This nanobody is designed against the ribosomal silencing factor RsfS from Eubacteriales.

Target sequence: METYKELALEIAEFIDDKKGEDIIILDLRGKSSLTDFFVIATGLNDRNTAAIAHHVEDMLEKKGIEIHHKEGHRAGEWVVLDYIDIIVHIFNEEKREYYSIERIWQDAERIEPQFAKVN

Starting nanobody, the first template, numbered sequentially along the chain: DVQLVESGGGSVQAGGSLRLSCAASGKTSSIYSMGWFRQAPGKEREGVAAGQRLIGITYYADSVKGRFTVSLDNAENTVYLQMNSLKPEDTALYYCAAVSRFSFELLDPDSYDYWGQGTQVTVSS

This is the structural model for those sequences.
């Protein structure tokens, strides 16, 4: 029953492996019927953003998880990986700040990745 | 498996206002985005305004910014287009569209899977 939560946490680890920053997971269950989780991160630059997205997709493909839709990875400013029950958002710094999509869901519960619990 | 029904079209004098509505029915729980397109005779269908349900971002064609407002009612699966300061060049058949995947290319008609039949807007000078 927590399979998608566990997958979202794993995706956050894949993002961290490729130097993704400001990684947050939003739990949208009970807040939206469209998806269960957002995973949101910032890439160091447009190329790193695209590299993170490619890594996440590659790792999930190896687990037999097929992407539903992806968008934006060519430019690397905002990459979306749509896995239906999980939507992954990887922004460059400028677009992360400009869109600030986590503010739309500021009342959603945040799930802390284990590697982010330093201190 | 999604049906879209537009309403609110009509004739109006330049400078006037109209409000379009589009109600979605069927498998609406998977609709991520809804938007408005228009097609004048002899022209290609063009994006007017659209909204994304999950992140609340709205998109507008440059020709309508400041005059048109798109809004979504997530509880009613309805998208609205408030059209103010109408001009004769706004005359067109207006279509509602929807899509069941996350996308941010929302003024591109190729991003959409479901289409309404259209409602006529006529603006006279």
């Amino acid at each position: 029953m927590e399979t998608y939560k566990e997958l979202a946490l794993e995706i956050a680890e894949f993002i961290d492996d490729k130097k993704g920053e400001d990684i947050i997971i939003l739990d949208l269950r009970g807040k939206s019927s469209l998806t269960d989780f957002f995973v949101i991160a910032t890439g160091l630059n447009d190329r790193n953003t695209a590299a993170i997205a490619h890594h996440v997709e590659d790792m999930l493909e190896k687990k037999g998880i097929e992407i539903h839709h992806k968008e934006g990875h060519r430019a690397g400013e905002w990459v979306v990986l749509d896995y239906i029950d999980i939507i992954v958002h990887i922004f460059n710094e400028e677009k992360r700040e400009y869109y600030s999509i986590e503010r739309i869901w500021q009342d959603a519960e945040r799930i802390e990745p284990q590697f982010a619990k330093v201190n | 498996d999604v049906q879209l029904v537009e309403s609110g079209g009509g004739s109006v004098q330049a400078g006037g206002s109209l409000r379009l509505s589009c109600a979605a029915s069927g498998k609406t729980s998977s609709i991520y985005s809804m938007g408005w397109f228009r097609q004048a005779p002899g022209k290609e269908r063009e994006g007017v305004a659209a909204g994304q349900r999950l992140i609340g971002i709205t998109y507008y064609a440059d020709s309508v910014k400041g005059r048109f407002t798109v809004s979504l009612d997530n509880a009613e699966n309805t998208v609205y287009l408030q059209m103010n300061s109408l001009k004769p060049e706004d005359t067109a058949l207006y279509y509602c569209a929807a899509v069941s995947r996350f996308s941010f290319e929302l003024l591109d008609p190729d991003s959409y899977d479901y289409w309404g039949q259209g409602t006529q807007v006529t603006v006279s000078s």

Every structure, contact and outcome below is computed, not measured: a structure prediction model scores its own modelled interface, and the effect of each substitution is inferred from that score.

## Round 1: position 103

Round 1 puts threonine in place of Ser103, in the nanobody's third binding loop (CDR3). The variant is expected to be a weaker binder, so the template stays as it is. In the template, Ser103 hydrogen-bonds to the target's Glu71, a strand residue. The model cannot settle threonine into a reliable position, and that bond is no longer seen. Threonine keeps the hydroxyl but is bulkier, so a likely reason is that this spot has little room for the extra methyl group.

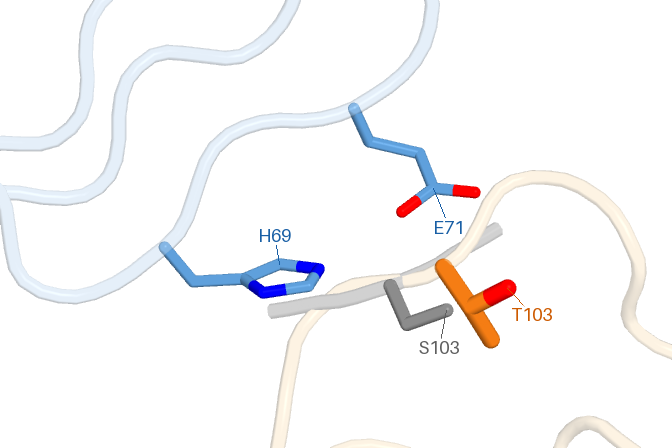
Threonine in place of Ser103, with the old side chain in gray, the new one in orange and the target's His69 and Glu71 in blue. Throughout, dashed lines are the polar contacts of just the one model drawn; the text counts only contacts that most of the models share.

## Round 2: position 102

The substitution here is glutamate in place of Phe102, also in CDR3. It is expected to be a weaker binder and is not kept. Phe102 lies against the target's Trp78, Val80, Asp82, Ile87 and His89, while its own backbone hydrogen-bonds to His69 and Asp82. Glutamate finds no dependable place among them. The probable cause is charge: a negative side chain suits neither the greasy residues nor the nearby, like-charged Asp82.

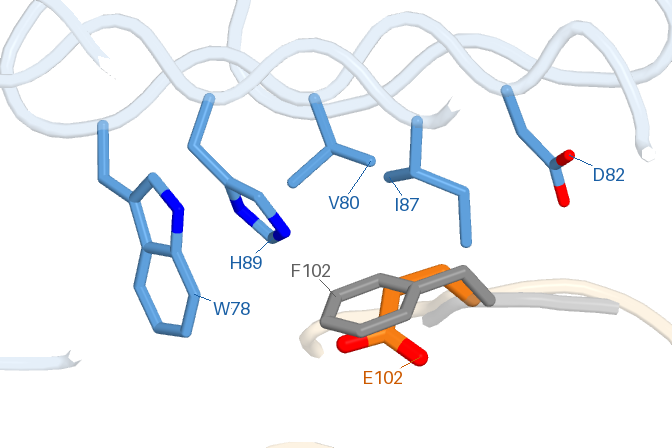
Glutamate in place of Phe102, near the target's Trp78, Val80, Asp82, Ile87 and His89.

## Round 3: position 31

Valine in place of Ile31, in the first binding loop (CDR1), is expected to bind about as well as the template, which therefore stands. Ile31 only grazes the target's Leu34, a loop residue, and valine does the same. Trimming one carbon from a greasy side chain at the fringe of the interface probably changes too little to matter.

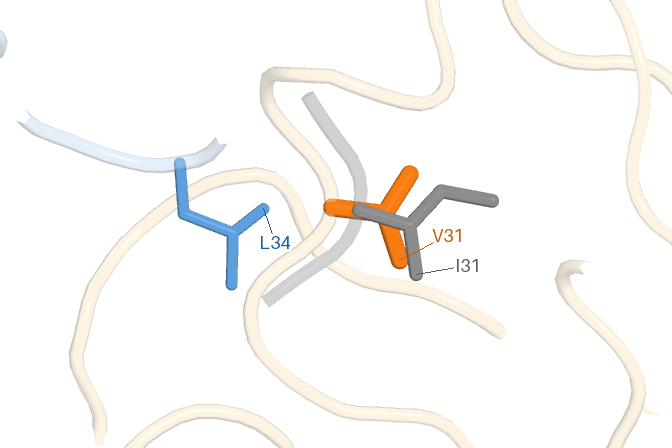
Valine in place of Ile31, beside the target's Leu34.

## Round 4: positions 53 and 105

Two substitutions arrive together: leucine in place of Arg53, in the second binding loop (CDR2), and glycine in place of Glu105, in CDR3. The pair is expected to be a weaker binder, and neither is carried forward. Arg53 has only a marginal contact with the target's Leu34. Glu105 does more: its backbone hydrogen-bonds to the target's Glu71 and its side chain rests against that residue, although the two carry like charges. In the variant, neither new residue is placed with confidence. Glycine has no side chain to offer Glu71, which may contribute, but the round cannot divide the loss between the two positions.

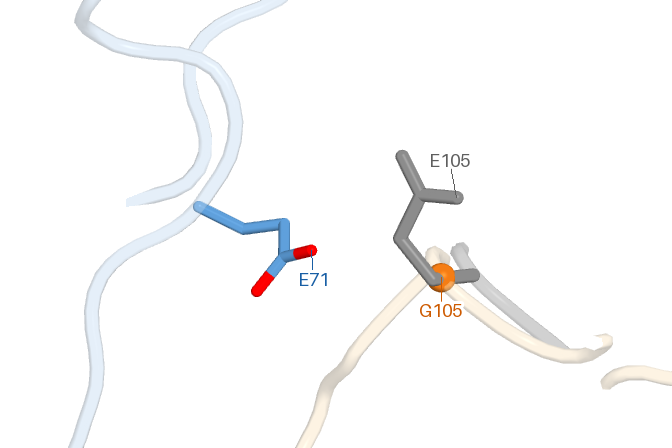
Glycine in place of Glu105, facing the target's Glu71.

## Round 5: position 29

Asparagine in place of Ser29, in CDR1, leaves predicted binding essentially unchanged, and the template is retained. Ser29 sits at the edge, lightly touching the target's Ser33 and Leu34, and asparagine makes the same slight contacts. One small polar residue has replaced another where little is at stake, which plausibly explains the flat result.

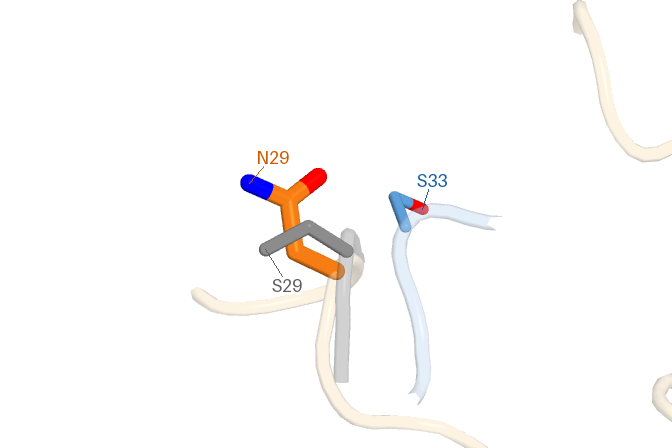
Asparagine in place of Ser29, near the target's Ser33.

## Round 6: position 56

Round 6 tries threonine in place of Gly56, in CDR2. No real difference in binding is expected, so the template does not change. Glycine has only a faint contact with the target's Ile104, a helix residue, and threonine, despite its added side chain, gains nothing firmer. The new atoms appear to be tolerated without being used.

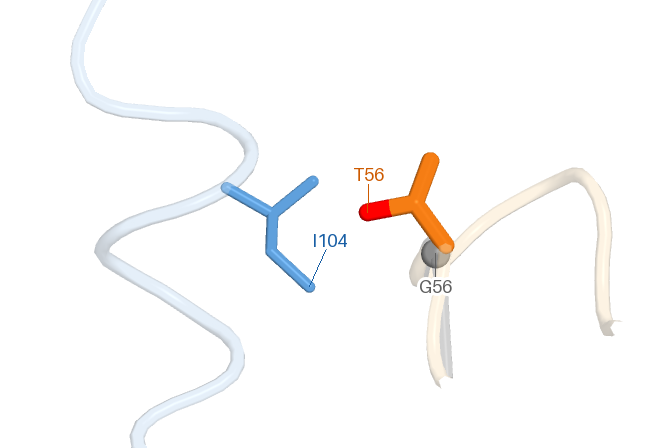
Threonine in place of Gly56, near the target's Ile104.

## Round 7: position 32

With histidine in place of Tyr32, in CDR1, the design is expected to be a much stronger binder, and histidine joins the template. The contacts would not have suggested this. Tyr32's side chain hydrogen-bonds to the backbone of the target's Leu34 and lies against Leu34 and Ile87; histidine keeps only the contact with Leu34. Elsewhere, Ile57 loses its contact with Trp78, and Phe102 its backbone bond to His69. Histidine is smaller than tyrosine and may sit more easily here, but the listed contacts do not explain the gain.

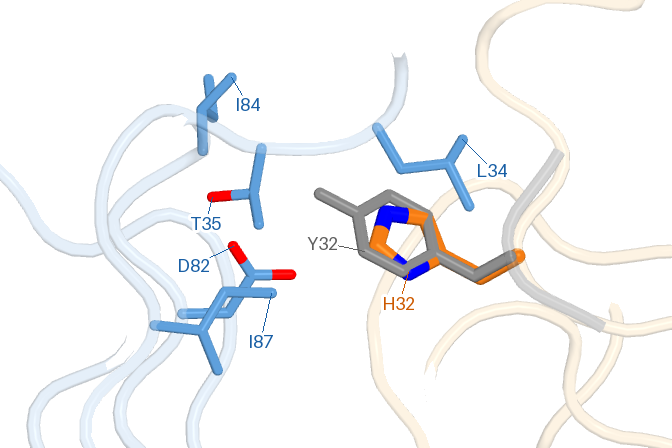
Histidine in place of Tyr32, with the target's Leu34, Thr35, Asp82, Ile84 and Ile87.

## Round 8: position 104

Tyrosine in place of Phe104, in CDR3, is expected to be a stronger binder than the new template, and it too is carried forward. Phe104 already lies against the target's Glu71, Trp78 and Val80, with a backbone hydrogen bond to Glu71. Tyrosine preserves all of this and adds a side-chain hydrogen bond to the backbone of Trp78. The likeliest reason for the gain is that added hydroxyl, which brings a polar contact without giving up the aromatic ring.

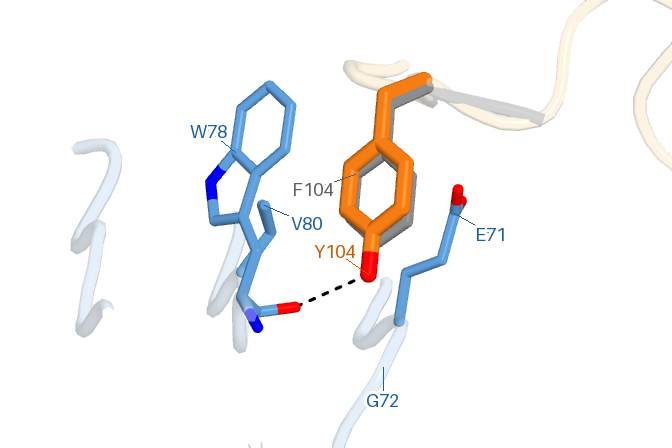
Tyrosine in place of Phe104, with the target's Glu71, Gly72, Trp78 and Val80.

## Round 9: position 32 again

Tyrosine now returns in place of His32, while Tyr104 stays. The result is expected to be a much weaker binder, so histidine remains. On paper tyrosine looks well connected: it regains the hydrogen bond to the backbone of Leu34 and still touches that residue, while Leu54 gains contact with the target's Trp105 and Phe102 with Asp82. Against this, the backbone of Ser100 loses its hydrogen bond to the target's His68. That loss may matter, but the contact changes as a whole do not account for so large a drop. The preference for histidine nonetheless holds in both directions.

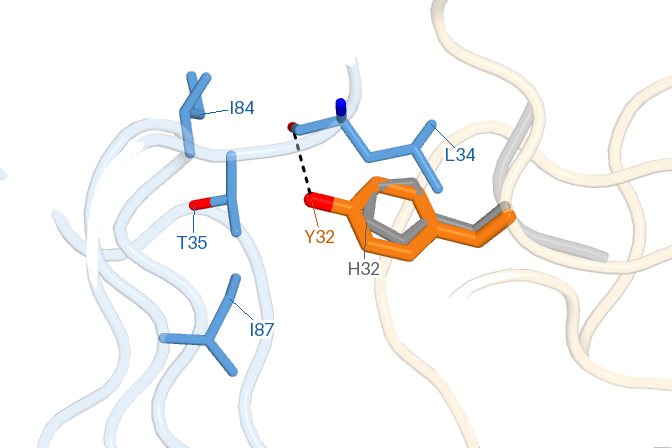
Tyrosine in place of His32, with the target's Leu34, Thr35, Ile84 and Ile87.

## Round 10: asparagine at 104

Asparagine in place of Tyr104 is expected to be a far weaker binder, and the template keeps its tyrosine. Asparagine still hydrogen-bonds through its side chain to the backbone of Trp78, and through its own backbone to Glu71. It also touches Trp78 and Val80, but no longer lies against Glu71, and neighboring Glu105 loses its backbone bond to that same residue. A small polar side chain probably cannot replace the broad surface of an aromatic ring, even with the hydrogen bond intact.

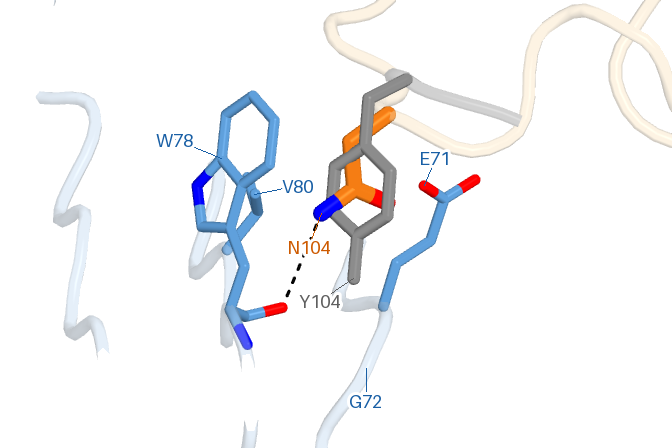
Asparagine in place of Tyr104, with the target's Glu71, Gly72, Trp78 and Val80.

## Round 11: positions 32 and 101

This round combines tyrosine in place of His32 with phenylalanine in place of Arg101, in CDR3. Together they are expected to make a much weaker binder, and both are set aside. Tyr32 again gains its bond to the backbone of Leu34. Phe101 rests against the target's His69, just as Arg101 does, while Leu54 loses contact with Thr35. Since tyrosine at 32 is predicted to be severely weakening by itself, the drop says little about phenylalanine at 101.

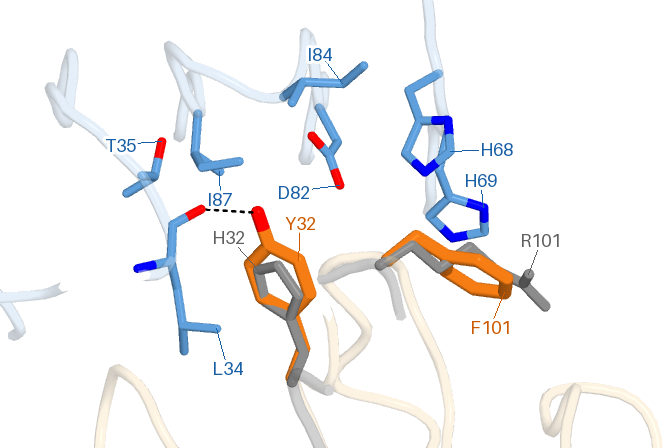
Tyrosine in place of His32 and phenylalanine in place of Arg101, with the target's Leu34, Thr35, His68, His69, Asp82, Ile84 and Ile87.

## Round 12: positions 54 and 104

Alanine in place of Leu54, in CDR2, is paired with glutamine in place of Tyr104. The double variant is expected to be a far weaker binder, and the template is untouched. Leu54 lies against the target's Leu34, Thr35 and Phe38 and makes a backbone hydrogen bond to Trp105; Tyr104 holds Glu71, Trp78 and Val80. The model places neither replacement reliably. Both substitutions remove greasy or aromatic surface, a reasonable explanation for the loss, though their separate shares remain unknown.

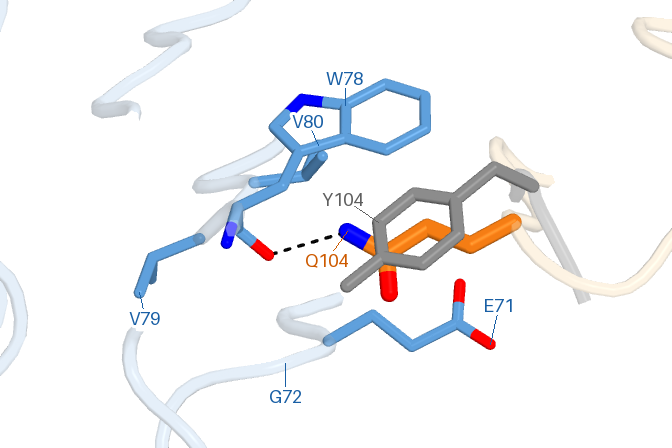
Glutamine in place of Tyr104, with the target's Glu71, Gly72, Trp78, Val79 and Val80.

## Round 13: positions 54 and 59

Isoleucine in place of Leu54 comes with glycine in place of Tyr59, both in CDR2. The pair is expected to be a stronger binder, and both enter the template. Ile54 retains leucine's contacts with Leu34, Thr35 and Phe38 and the backbone bond to Trp105, and now also lies against Trp105's side chain. Nearby, Ile55 loses its contact with the target's Ile104. Position 59 has no lasting contact with the target before or after. The added contact at Trp105 makes isoleucine a plausible source of the gain, but glycine was never tested separately.

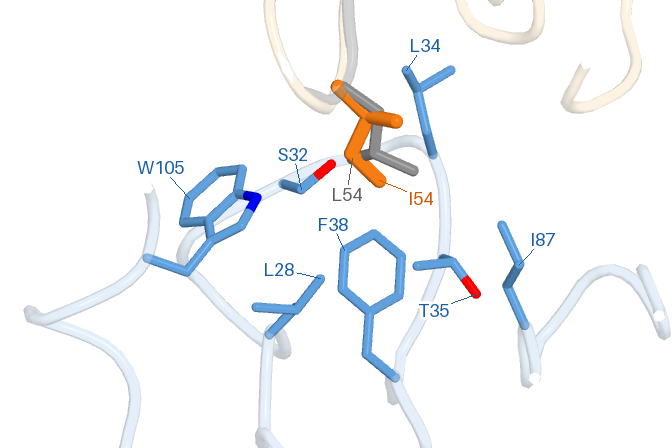
Isoleucine in place of Leu54, with the target's Leu28, Ser32, Leu34, Thr35, Phe38, Ile87 and Trp105.

## Round 14: threonine at 102

Threonine in place of Phe102 is expected to be a much weaker binder, and phenylalanine stays. In the current template Phe102 touches Trp78, Val80, Asp82, Ile87 and His89, with a backbone hydrogen bond to Asp82. None of this is reliably seen with threonine. The side chain is both smaller and more polar, so it presumably leaves the greasy surface poorly covered.

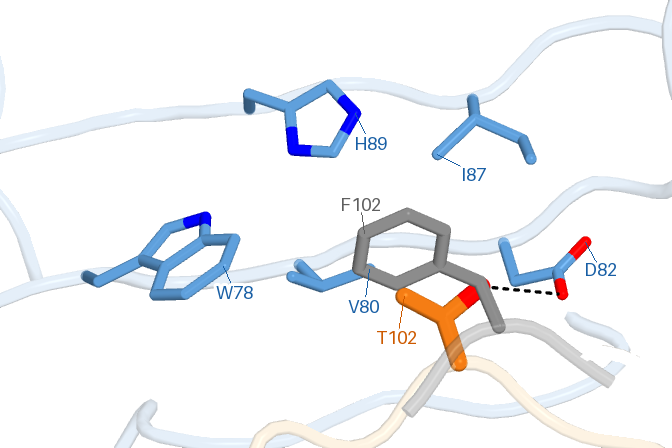
Threonine in place of Phe102, with the target's Trp78, Val80, Asp82, Ile87 and His89.

## Round 15: tryptophan at 104

With tryptophan in place of Tyr104, binding is expected to be far weaker, so the template is unchanged. Tryptophan keeps the side-chain bond to the backbone of Trp78, the backbone bond to Glu71, and contact with both residues. What disappears is the contact with Val80. The bulkier ring system probably fits less well than tyrosine's single ring, though one lost contact seems little to explain such a large fall.

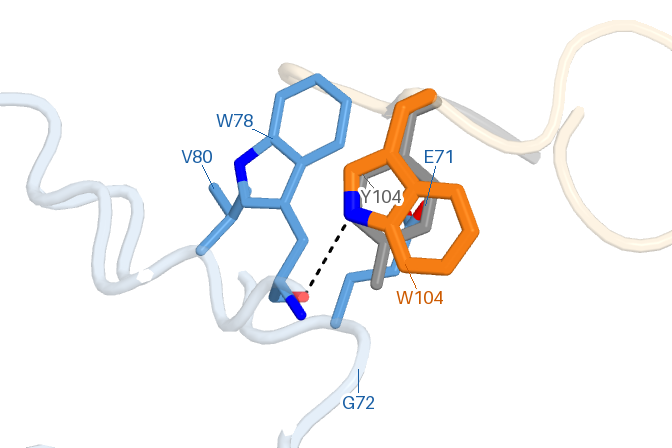
Tryptophan in place of Tyr104, with the target's Glu71, Gly72, Trp78 and Val80.

## Round 16: tyrosine at 102

Tyrosine in place of Phe102 adds just one hydroxyl, yet is expected to be a much weaker binder, and it is rejected. Contacts with Val80, Asp82, Ile87 and His89 survive, as does the backbone bond to Asp82. Contact with Trp78 is lost, along with Ser100's backbone bond to His68. The same kind of change that helps at 104 appears to hurt here, perhaps because the polar group is unwelcome in a largely greasy setting.

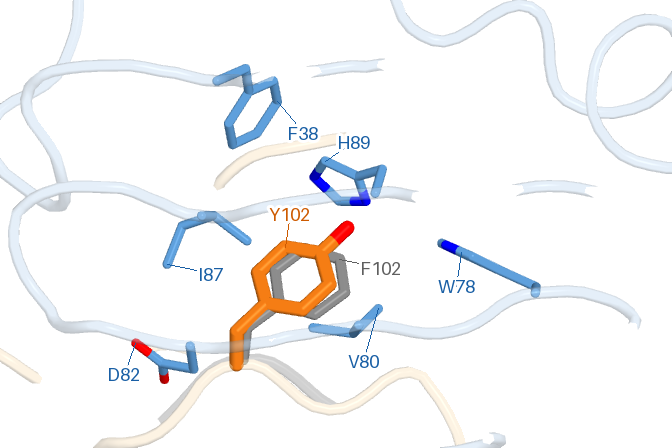
Tyrosine in place of Phe102, with the target's Phe38, Trp78, Val80, Asp82, Ile87 and His89.

## Round 17: histidine at 54

Histidine in place of Ile54 is expected to be a far weaker binder; isoleucine is kept. Histidine gains a hydrogen bond to the target's Ser32 and holds on to Leu34, Thr35, Phe38 and the backbone bond to Trp105. It gives up contact with Trp105's side chain. The new polar bond evidently does not compensate, probably because this patch favors a greasy side chain over a polar ring.

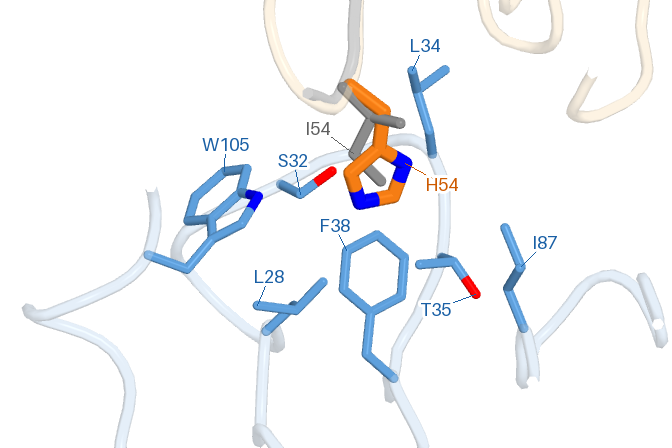
Histidine in place of Ile54, with the target's Leu28, Ser32, Leu34, Thr35, Phe38, Ile87 and Trp105.

## Round 18: positions 100 and 104

Phenylalanine in place of Ser100, in CDR3, joins tryptophan in place of Tyr104. The combination is expected to be a much weaker binder, and the template survives intact. Phe100 loses Ser100's backbone bond to His68, retaining only a slight touch. Trp104 contacts Gly72 but again misses Val80. Tryptophan at 104 is already predicted to be highly damaging without a partner, so the effect of phenylalanine at 100 cannot be read from this pair.

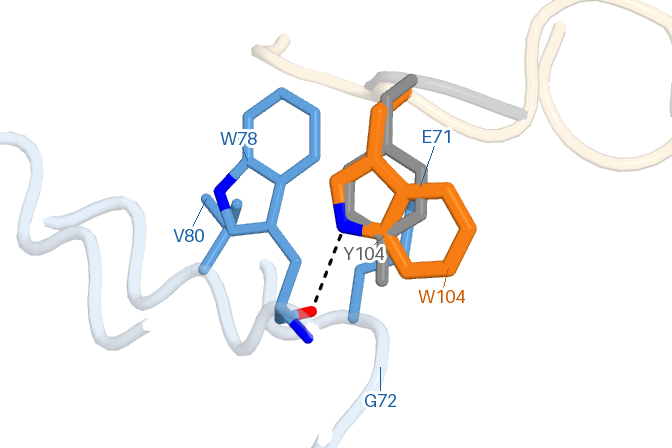
Tryptophan in place of Tyr104, with the target's Glu71, Gly72, Trp78 and Val80.

## What this target wants from a binder

The best design overall is the template set in Round 13, carrying His32, Ile54, Gly59 and Tyr104. It is expected to be a much stronger binder than the starting nanobody.

Best design: DVQLVESGGGSVQAGGSLRLSCAASGKTSSIHSMGWFRQAPGKEREGVAAGQRIIGITGYADSVKGRFTVSLDNAENTVYLQMNSLKPEDTALYYCAAVSRFSYELLDPDSYDYWGQGTQVTVSS

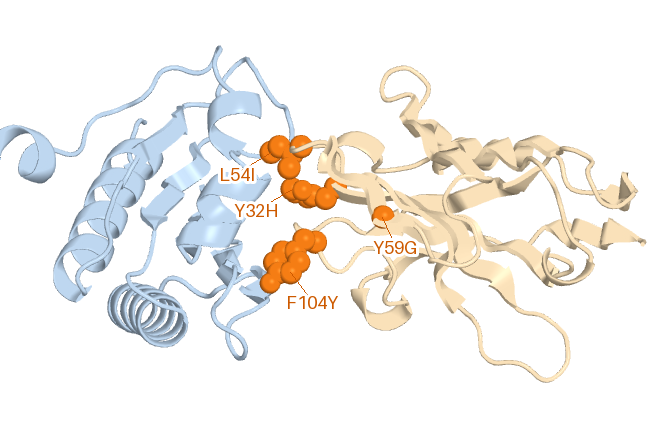
The whole modelled complex, with the target in pale blue, the nanobody in pale orange and the side chains that differ from the start shown as orange spheres.

The predictions favor a CDR3 that lies along the target's strands. Position 102 calls for phenylalanine against Trp78, Val80, Ile87 and His89; charge, small size and even an added hydroxyl are all predicted to cost binding. Position 104 wants tyrosine, which joins an aromatic ring to a hydrogen bond with the backbone of Trp78. Phenylalanine lacks the bond, asparagine lacks the ring, and tryptophan seems too large. At 103, serine is favored over the bulkier threonine for meeting Glu71.

In CDR2, position 54 wants a greasy side chain against Leu34, Thr35, Phe38 and Trp105. Histidine is a poor substitute, while isoleucine's edge over leucine is uncertain because glycine at 59 came with it. In CDR1, histidine is strongly favored over tyrosine at 32, for reasons the contacts do not reveal.

Positions 29, 31 and 56 tolerate the modest changes tried and offer little leverage. The roles of 53, 100, 101 and 105 remain open, since each was changed only alongside another position. The broader caution is that an extra hydrogen bond does not guarantee a better prediction: it accompanies a gain at 104, but losses at 32 and 54.